Biochemist: How does an antibody grip a surface where greasy leucines lie among charged side chains? Covering the leucines sheds water, but burying a charge without a partner is costly. That is the problem posed by this site on the head-tail adaptor protein from Conchiformibius.

The target sequence is: MEKTMLHAGNLSCRIEIHRQTESEDAAGATVQDWAVFLRLWASIHHVRQTGGVESIQAGKLAESPRLTVRVRFTEKINHGMRVHYRGERYNILTVQPDYLKREYTELLCEKTE

The starting antibody Fv is: VH: DVQLQESGPSLVKPSQTLSLTCSVTGDSISIRGWSWIRKFPGNRLEYMGYVSKSGKTYYNPSLKSRISITRDTSKNQYYLDLNSVTTEDTATYYCANLRKGYWGQGTLVTVSA VL: DIVLTQSPATLSVTPGNSVSLSCRASQSIIIFLHWYQQKSHESPRLLIKYAYIPQSGIPSRFRGRGRGTRFRLSINSVETEDFGMYFCQQNFQVNITFGGGTKLEIK

In silico complex, binder last:
């Protein structure tokens, strides 16, 4: 791990984990819907995105579209799910449960397009 | 379903402006960001810039004084203008959405007297 | 700018053998590294996103790995349709850059 170890002690952000469900529309076609699967406390850190004049503007205008999300250890979260935080949706890019200490699961996320 | 197609001249004289159009079908350009990329002889790829779904632009600093990317959402098209071309601008030009992996077929533009 | 260095520049292989292509970034880009294939007279084809994630329709013989500055694309049992150019691309920064490419050719 090249970066500084994340501070592990403060899970102060409220998030939802959503997963896809299937239903039918009035014509009988399969429709993919999203439903809340888990509501969790999390530690959230924005991943910096740098480079050029445009990156300075991006950092000034809004929070980074990329997050590291740390929750209490769980194996229930996978790449097919999404994180909802402050009204925004994030795709889950990696899921890394700490199988050694079993204290936390870390997610790398990117805001949906 | 989503298709991108470049159109424009295949031959441009030095000092003129290279102007290309990307026509998009199967998706609305207003919901995504769209890029221009070019491939030089010798297989070197260069990211030229993009226009965001909100209409904001980013340009590669190496091109910033010469490049303009615009769009017309009513025509579902976006555009590349590259000013003051030289023979070193000879390349195959692609329109693309890099997040989805959508690419046009490419159009070879030769800059020659 | 983040420089992506691909090696080798050319890789000659007999079909059926396996290969590994390297991409090295000048600074950490975490997992924000993507792999493309481009055959002659075709547009680039996205193979792998985020270092590891194969795109829909990509044969399972293509596998990506790496994190930080060192990335590899493996092709198990190369098929004749696999010959062509391979590029890595980073979007860790807004100024997207591509590697110089590896040409995969028949031995």
């Amino acid at each position: 791990m090249e970066k500084t170890m994340l501070h592990a002690g403060n899970l102060s952000c409220r998030i939802e984990i959503h997963r896809q469900t299937e239903s039918e529309d009035a014509a009988g076609a399969t429709v993919q819907d999203w439903a809340v699967f888990l509501r969790l406390w999390a530690s959230i850190h924005h991943v910096r995105q740098t480079g050029g004049v445009e990156s300075i503007q991006a950092g000034k205008l809004a929070e980074s579209p990329r997050l590291t999300v740390r929750v209490r250890f769980t194996e229930k979260i996978n790449h097919g799910m999404r994180v909802h935080y402050r009204g925004e949706r994030y795709n889950i890019l990696t899921v890394q449960p700490d199988y050694l200490k079993r204290e936390y699961t870390e997610l790398l996320c990117e805001k949906t397009e | 379903d989503v298709q991108l197609q470049e159109s424009g001249p295949s031959l441009v004289k030095p000092s003129q402006t290279l102007s290309l159009t990307c026509s998009v079908t199967g998706d609305s350009i207003s919901i995504r960001g769209w890029s221009w990329i070019r491939k030089f002889p010798g297989n070197r790829l260069e990211y030229m810039g993009y226009v965001s779904k909100s209409g904001k632009t980013y340009y590669n600093p190496s091109l910033k004084s010469r490049i303009s990317i615009t769009r017309d959402t009513s025509k579902n098209q976006y555009y590349l203008d590259l000013n003051s071309v030289t023979t070193e601008d000879t390349a195959t030009y692609y329109c693309a959405n890099l997040r989805k992996g959508y690419w046009g077929q490419g159009t070879l533009v030769t800059v020659s007297a | 700018d983040i420089v992506l260095t691909q090696s080798p520049a050319t890789l000659s292989v007999t079909p059926g053998n396996s290969v590994s292509l390297s991409c090295r970034a000048s600074q950490s880009i975490i997992i924000f590294l993507h792999w493309y294939q481009q055959k002659s007279h075709e547009s680039p084809r996205l193979l792998i996103k985020y270092a590891y994630i194969p795109q829909s329709g990509i044969p399972s013989r293509f596998r990506g790995r790496g994190r930080g500055t060192r990335f590899r694309l493996s092709i198990n049992s190369v098929e004749t349709e696999d010959f062509g150019m391979y590029f890595c691309q980073q979007n860790f920064q807004v100024n997207i850059t591509f590697g110089g490419g590896t040409k995969l050719e028949i031995k």

Structural biologist: Every structure and outcome here reflects a computational prediction of the interface, not a measurement. Numbering runs sequentially along each chain.

At the start, VL I31, F32 and Y50 gather around target L93, on a strand. VL I31 and F32 also cover target L108, while VL Y50 hydrogen-bonds to target E110. CDR-L3 meets target R66 and the loop around Q49, and CDR-H3 reaches the target's terminal E113. Each variant is built from, and compared with, the incumbent, the best design so far.

Biochemist: What does VL F32K + Y50I do?

Structural biologist: It is predicted to impair binding severely. These CDR-L1 and CDR-L2 rings cover the target's leucine patch. Lysine would bring positive charge near target R66, and isoleucine cannot hydrogen-bond to target E110. The variant has no reliable pose, so such explanations are inferences from the incumbent.

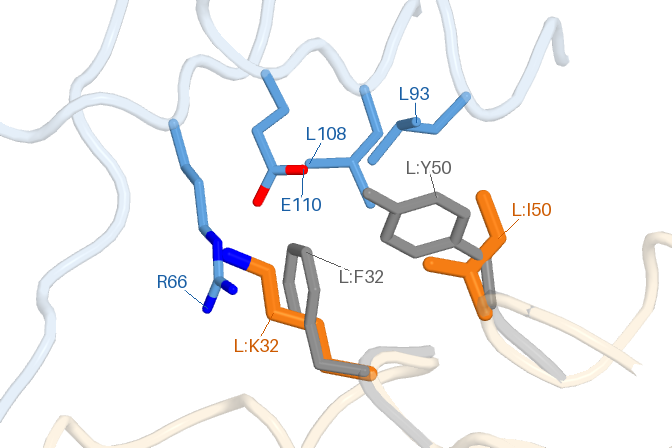
VL F32K + Y50I overlaid on the incumbent's pose, with old side chains gray, new ones orange, and target R66, L93, L108 and E110 blue. The close-ups each come from a single predicted structure, whose polar contacts are dashed; a bond that most other predictions lack is treated as absent in the text.

Biochemist: And VH Y58W + VL F92W?

Structural biologist: A large predicted loss, with no dependable pose. VH Y58, in CDR-H2, has no steady contact, while VL F92 hydrogen-bonds through its backbone to target Q49 and R66. A bulkier ring might displace that backbone.

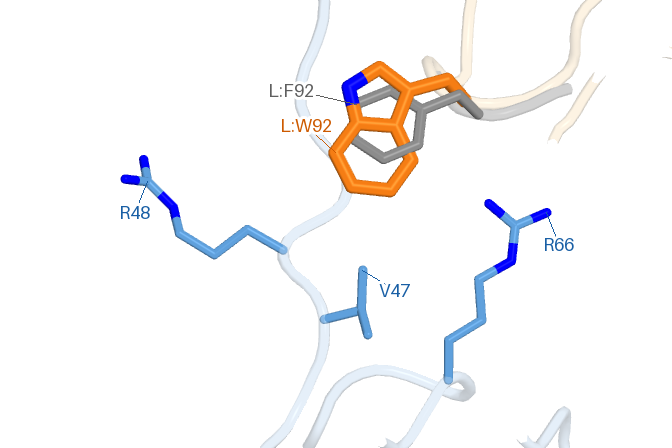
VL F92W overlaid near target V47, R48 and R66.

Biochemist: What about VH I31P + VL Y50F?

Structural biologist: Predicted affinity decreases sharply. Phenylalanine keeps the ring but lacks the hydroxyl that bonds to target E110. VH I31 makes no consistent contact, although proline could distort its loop, CDR-H1.

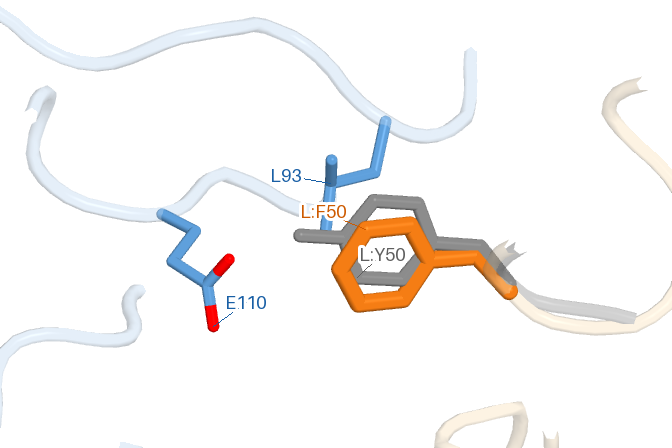
VL Y50F overlaid near target L93 and E110.

Biochemist: And VH R32K + VL Y50F?

Structural biologist: Again, a large predicted loss. VH R32 only grazes target E113, and lysine preserves its charge. Two losses sharing VL Y50F suggest that the hydroxyl matters, though neither isolates it.

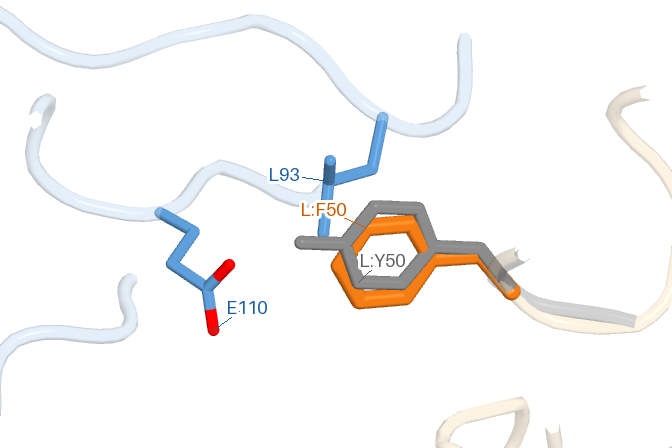
VL Y50F superimposed beside target L93 and E110.

Biochemist: How does VL F32W + Y50I fare?

Structural biologist: It is expected to hurt badly. Tryptophan remains aromatic but may crowd target R66, L93 and L108. Isoleucine again removes the bond to target E110, a plausible common cause.

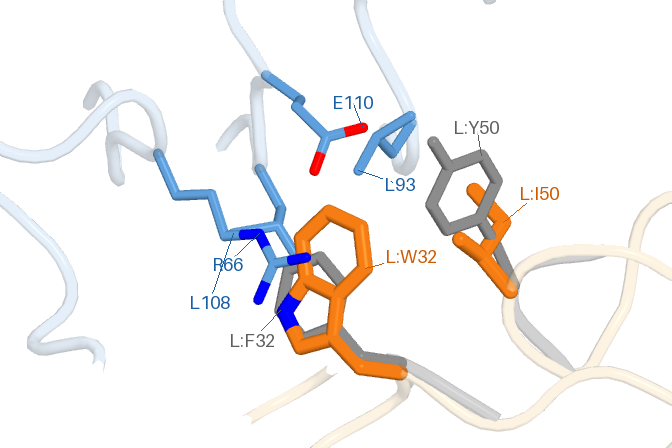
VL F32W + Y50I overlaid near target R66, L93, L108 and E110.

Biochemist: What about VH R99K + VL V94L?

Structural biologist: Predicted binding is essentially unchanged. Lysine in CDR-H3 rests against target E113 as arginine does. The CDR-L3 leucine keeps target Q49, trades E54 for G51 and forms a backbone hydrogen bond with T50. The VL N91 backbone also gains a bond to target Q49. These contacts bring no clear advantage, so the incumbent stays.

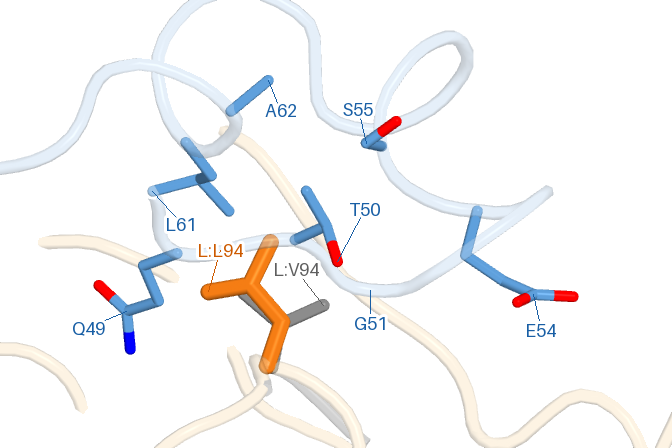
VL V94L with target Q49, T50, G51 and E54.

Biochemist: And VL N91L + F92V?

Structural biologist: Predicted affinity decreases steeply. Both original CDR-L3 residues bond to target R66 through their backbones. Those atoms remain, but different side chains may reshape the loop that presents them.

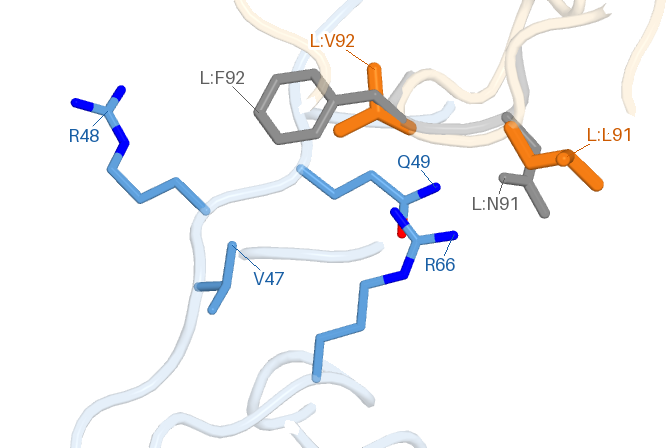
VL N91L + F92V overlaid near target V47, R48, Q49 and R66.

Biochemist: What happens with VH K53R + VL F92T?

Structural biologist: It is predicted to impair binding greatly. VH K53, in CDR-H2, merely brushes target E113. Threonine, like valine, branches close to the backbone and could disturb the bonds to target Q49 and R66. With tryptophan also in a losing variant, phenylalanine's particular shape may matter.

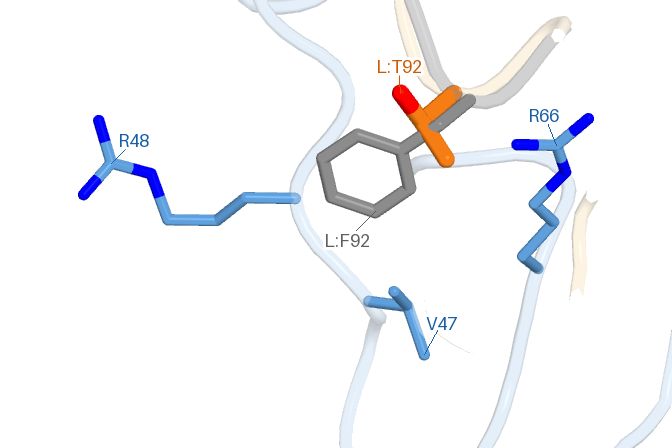
VL F92T overlaid near target V47, R48 and R66.

Biochemist: And VH Y58R + R99L?

Structural biologist: A large predicted loss. VH Y58 has no stable contact to lose, but VH R99 lies against target E113. Leucine probably suits that acidic neighbor poorly.

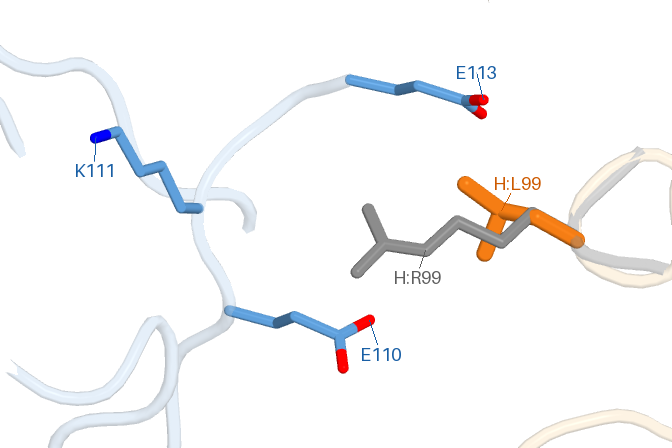
VH R99L overlaid near target E110, K111 and E113.

Biochemist: How about VL Q93L + V94Y?

Structural biologist: That is expected to hurt severely. VL Q93 touches target T50, and VL V94 sits against target Q49 and E54. Losing an amide and adding a large ring may both fit this polar loop badly.

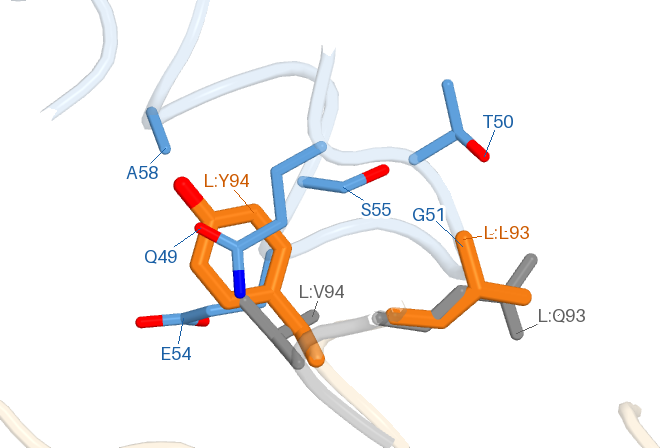
VL Q93L + V94Y overlaid near target Q49, T50, G51 and E54.

Biochemist: And VH R99H + VL F32E?

Structural biologist: Predicted affinity decreases greatly. Histidine offers target E113 a shorter, mostly neutral partner. Glutamate might pair with target R66, but it replaces the ring covering target L93 and L108 with a charge. Either could be responsible.

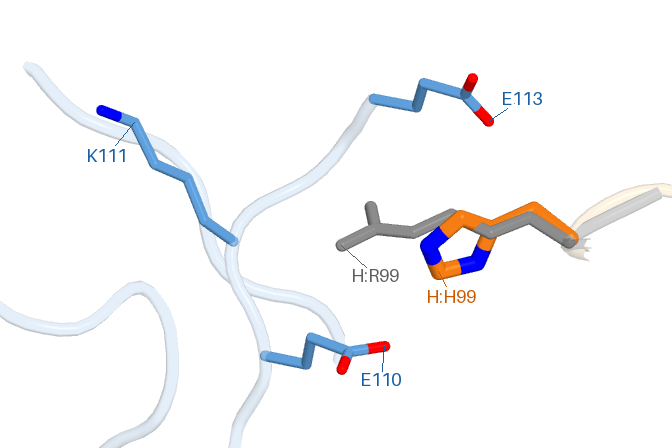
VH R99H overlaid near target E110, K111 and E113.

Biochemist: What does VH R99L + VL I30L do?

Structural biologist: It gives a heavy predicted loss. VL I30, in CDR-L1, only skims target V47 and L108, and its replacement is conservative. Suspicion again falls on leucine beside target E113, without proof.

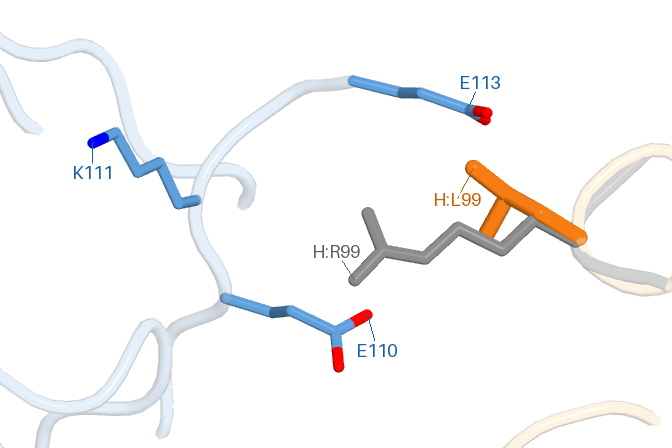
VH R99L superimposed beside target E110, K111 and E113.

Biochemist: And VL I53R + N91D?

Structural biologist: It is predicted to improve binding and becomes the incumbent. In CDR-L2, isoleucine hardly reaches target L93, whereas arginine hydrogen-bonds to that residue's backbone and lies against target H79. VL D91 keeps the backbone bond to target R66 and adds a salt bridge, while VH Y58 now meets target I56.

There are apparent costs: VL D91 approaches the like charge of target E110, VL F92 loses its bond to target R66, and VL V94 leaves target E54. The new polar pairings plausibly outweigh these, but neither substitution can take sole credit.

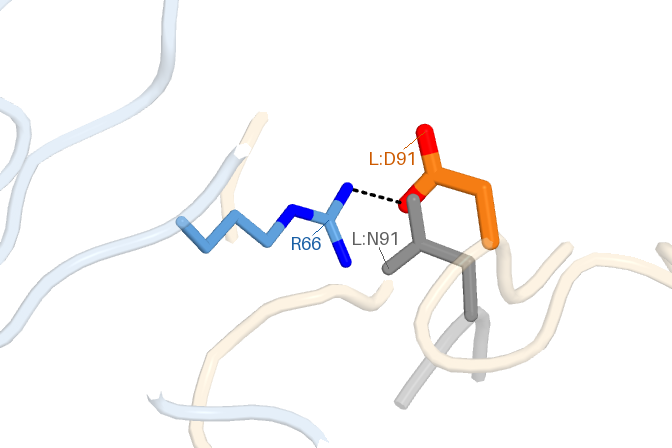
VL N91D with target R66.

Biochemist: From there, what about VH Y58V + VL I31V?

Structural biologist: A large predicted loss. Both side chains shrink, probably loosening the fit of VH position 58 against target I56 and of VL position 31 against target L93 and L108.

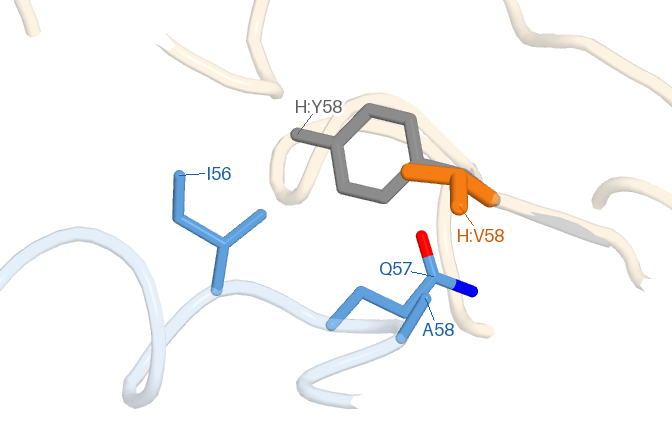
VH Y58V overlaid near target I56, Q57 and A58.

Biochemist: And VH Y59S + VL R53T?

Structural biologist: It is expected to hurt greatly. Threonine is probably too short to reach target H79 and the L93 backbone as arginine does. VH Y59 has no persistent contact, but could support CDR-H2.

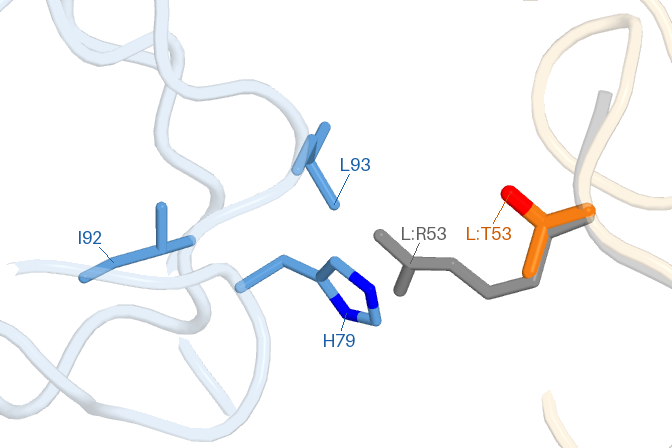
VL R53T overlaid near target H79, I92 and L93.

Biochemist: How does VH Y58F + R99Q fare?

Structural biologist: Predicted affinity holds about level, and the incumbent stays. Phenylalanine still meets target I56. In this incumbent, VH R99 forms a salt bridge with target E110 and bonds to the K111 backbone. Glutamine loses both but still touches target E113, and the pose shifts. A long polar side chain may suffice here, even uncharged.

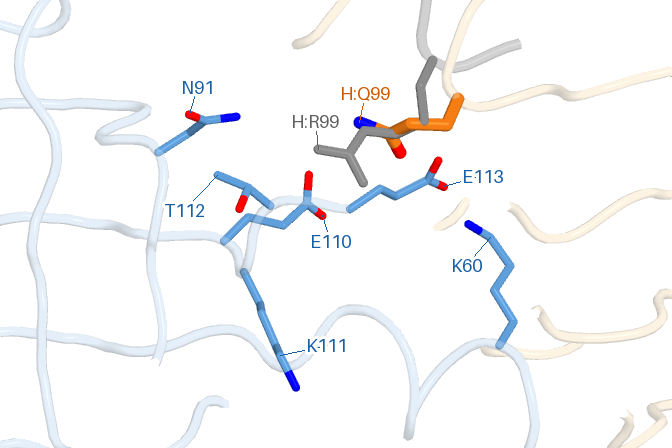
VH R99Q with target E110, K111, T112 and E113.

Biochemist: And VH G33S + VL I96Y?

Structural biologist: A predicted gain, so both are carried forward. Serine in CDR-H1 just brushes target E113, where glycine has no steady contact. VL position 96, in CDR-L3, has none before or after. Elsewhere, VH R32 settles against target E113 and VL Q93 hydrogen-bonds to target T50, while VH Y58 leaves target I56. The substituted residues' own contacts explain little, so the effect may come through loop positioning.

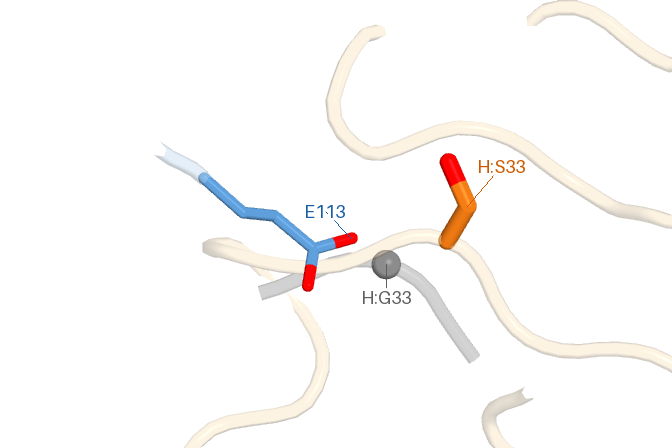
VH G33S with target E113.

Biochemist: What about VH S52N + K100R?

Structural biologist: Predicted binding is about the same, so neither is kept. VH position 52, in CDR-H2, has no regular contact either way. In CDR-H3, arginine turns lysine's glancing touch on target E113 into a salt bridge. That may add little because VH R32 and R99 already attend to that glutamate.

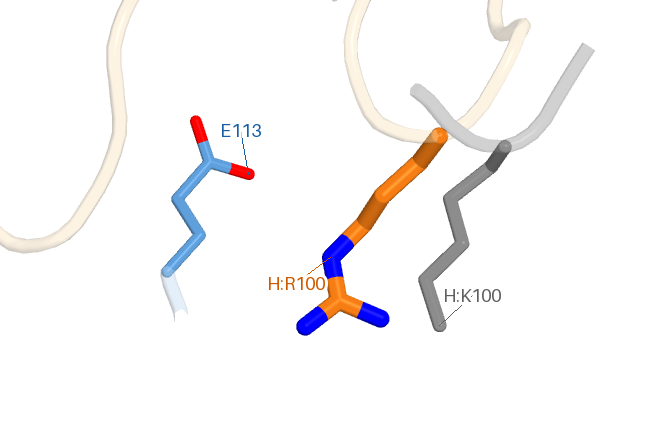
VH K100R with target E113.

Biochemist: Which design is best overall?

Structural biologist: The one carrying VH G33S and VL I53R + N91D + I96Y. It shows a large predicted gain over the start, with moderate confidence in the modelled interface.

Its sequence is: VH: DVQLQESGPSLVKPSQTLSLTCSVTGDSISIRSWSWIRKFPGNRLEYMGYVSKSGKTYYNPSLKSRISITRDTSKNQYYLDLNSVTTEDTATYYCANLRKGYWGQGTLVTVSA VL: DIVLTQSPATLSVTPGNSVSLSCRASQSIIIFLHWYQQKSHESPRLLIKYAYRPQSGIPSRFRGRGRGTRFRLSINSVETEDFGMYFCQQDFQVNYTFGGGTKLEIK

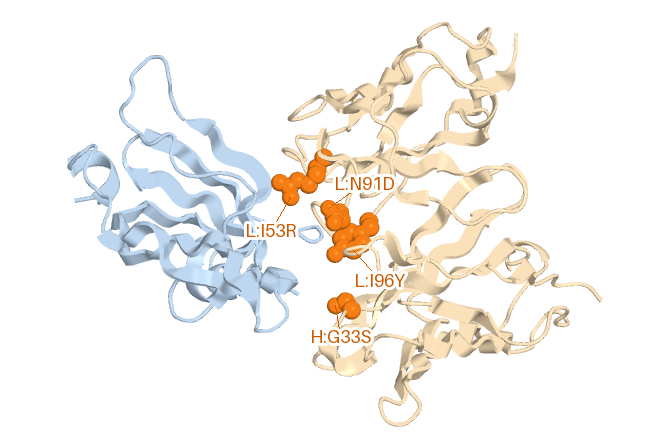
The final complex, with the target pale blue, the binder pale orange and side chains that differ from the start as orange spheres.

Biochemist: So what does this target want from a binder?

Structural biologist: The predictions favor a hydrophobic center with polar partners around it. VL I31, F32 and Y50 cover the patch formed by target L93 and L108, with the tyrosine hydroxyl bonded to target E110. Beside them, they favor an acid at VL 91 for target R66 and a long hydrogen-bond donor at VL 53 for the target L93 backbone, which VL Y52 also engages. The VL F92 backbone and polar VL Q93 hold target Q49 and T50, respectively.

At the target's acidic end, VH R32 pairs with target E113 and VH R99 with target E110, although lysine or glutamine appears tolerable at VH 99. VH S33 and VL Y96 are favored together despite little direct contact.

The predictions argue against removing the VL Y50 hydroxyl, charging or trimming the hydrophobic center, replacing VL F92, shortening VL R53, or placing leucine at VH 99. Because every substitution comes paired with another, each single-position preference remains an inference.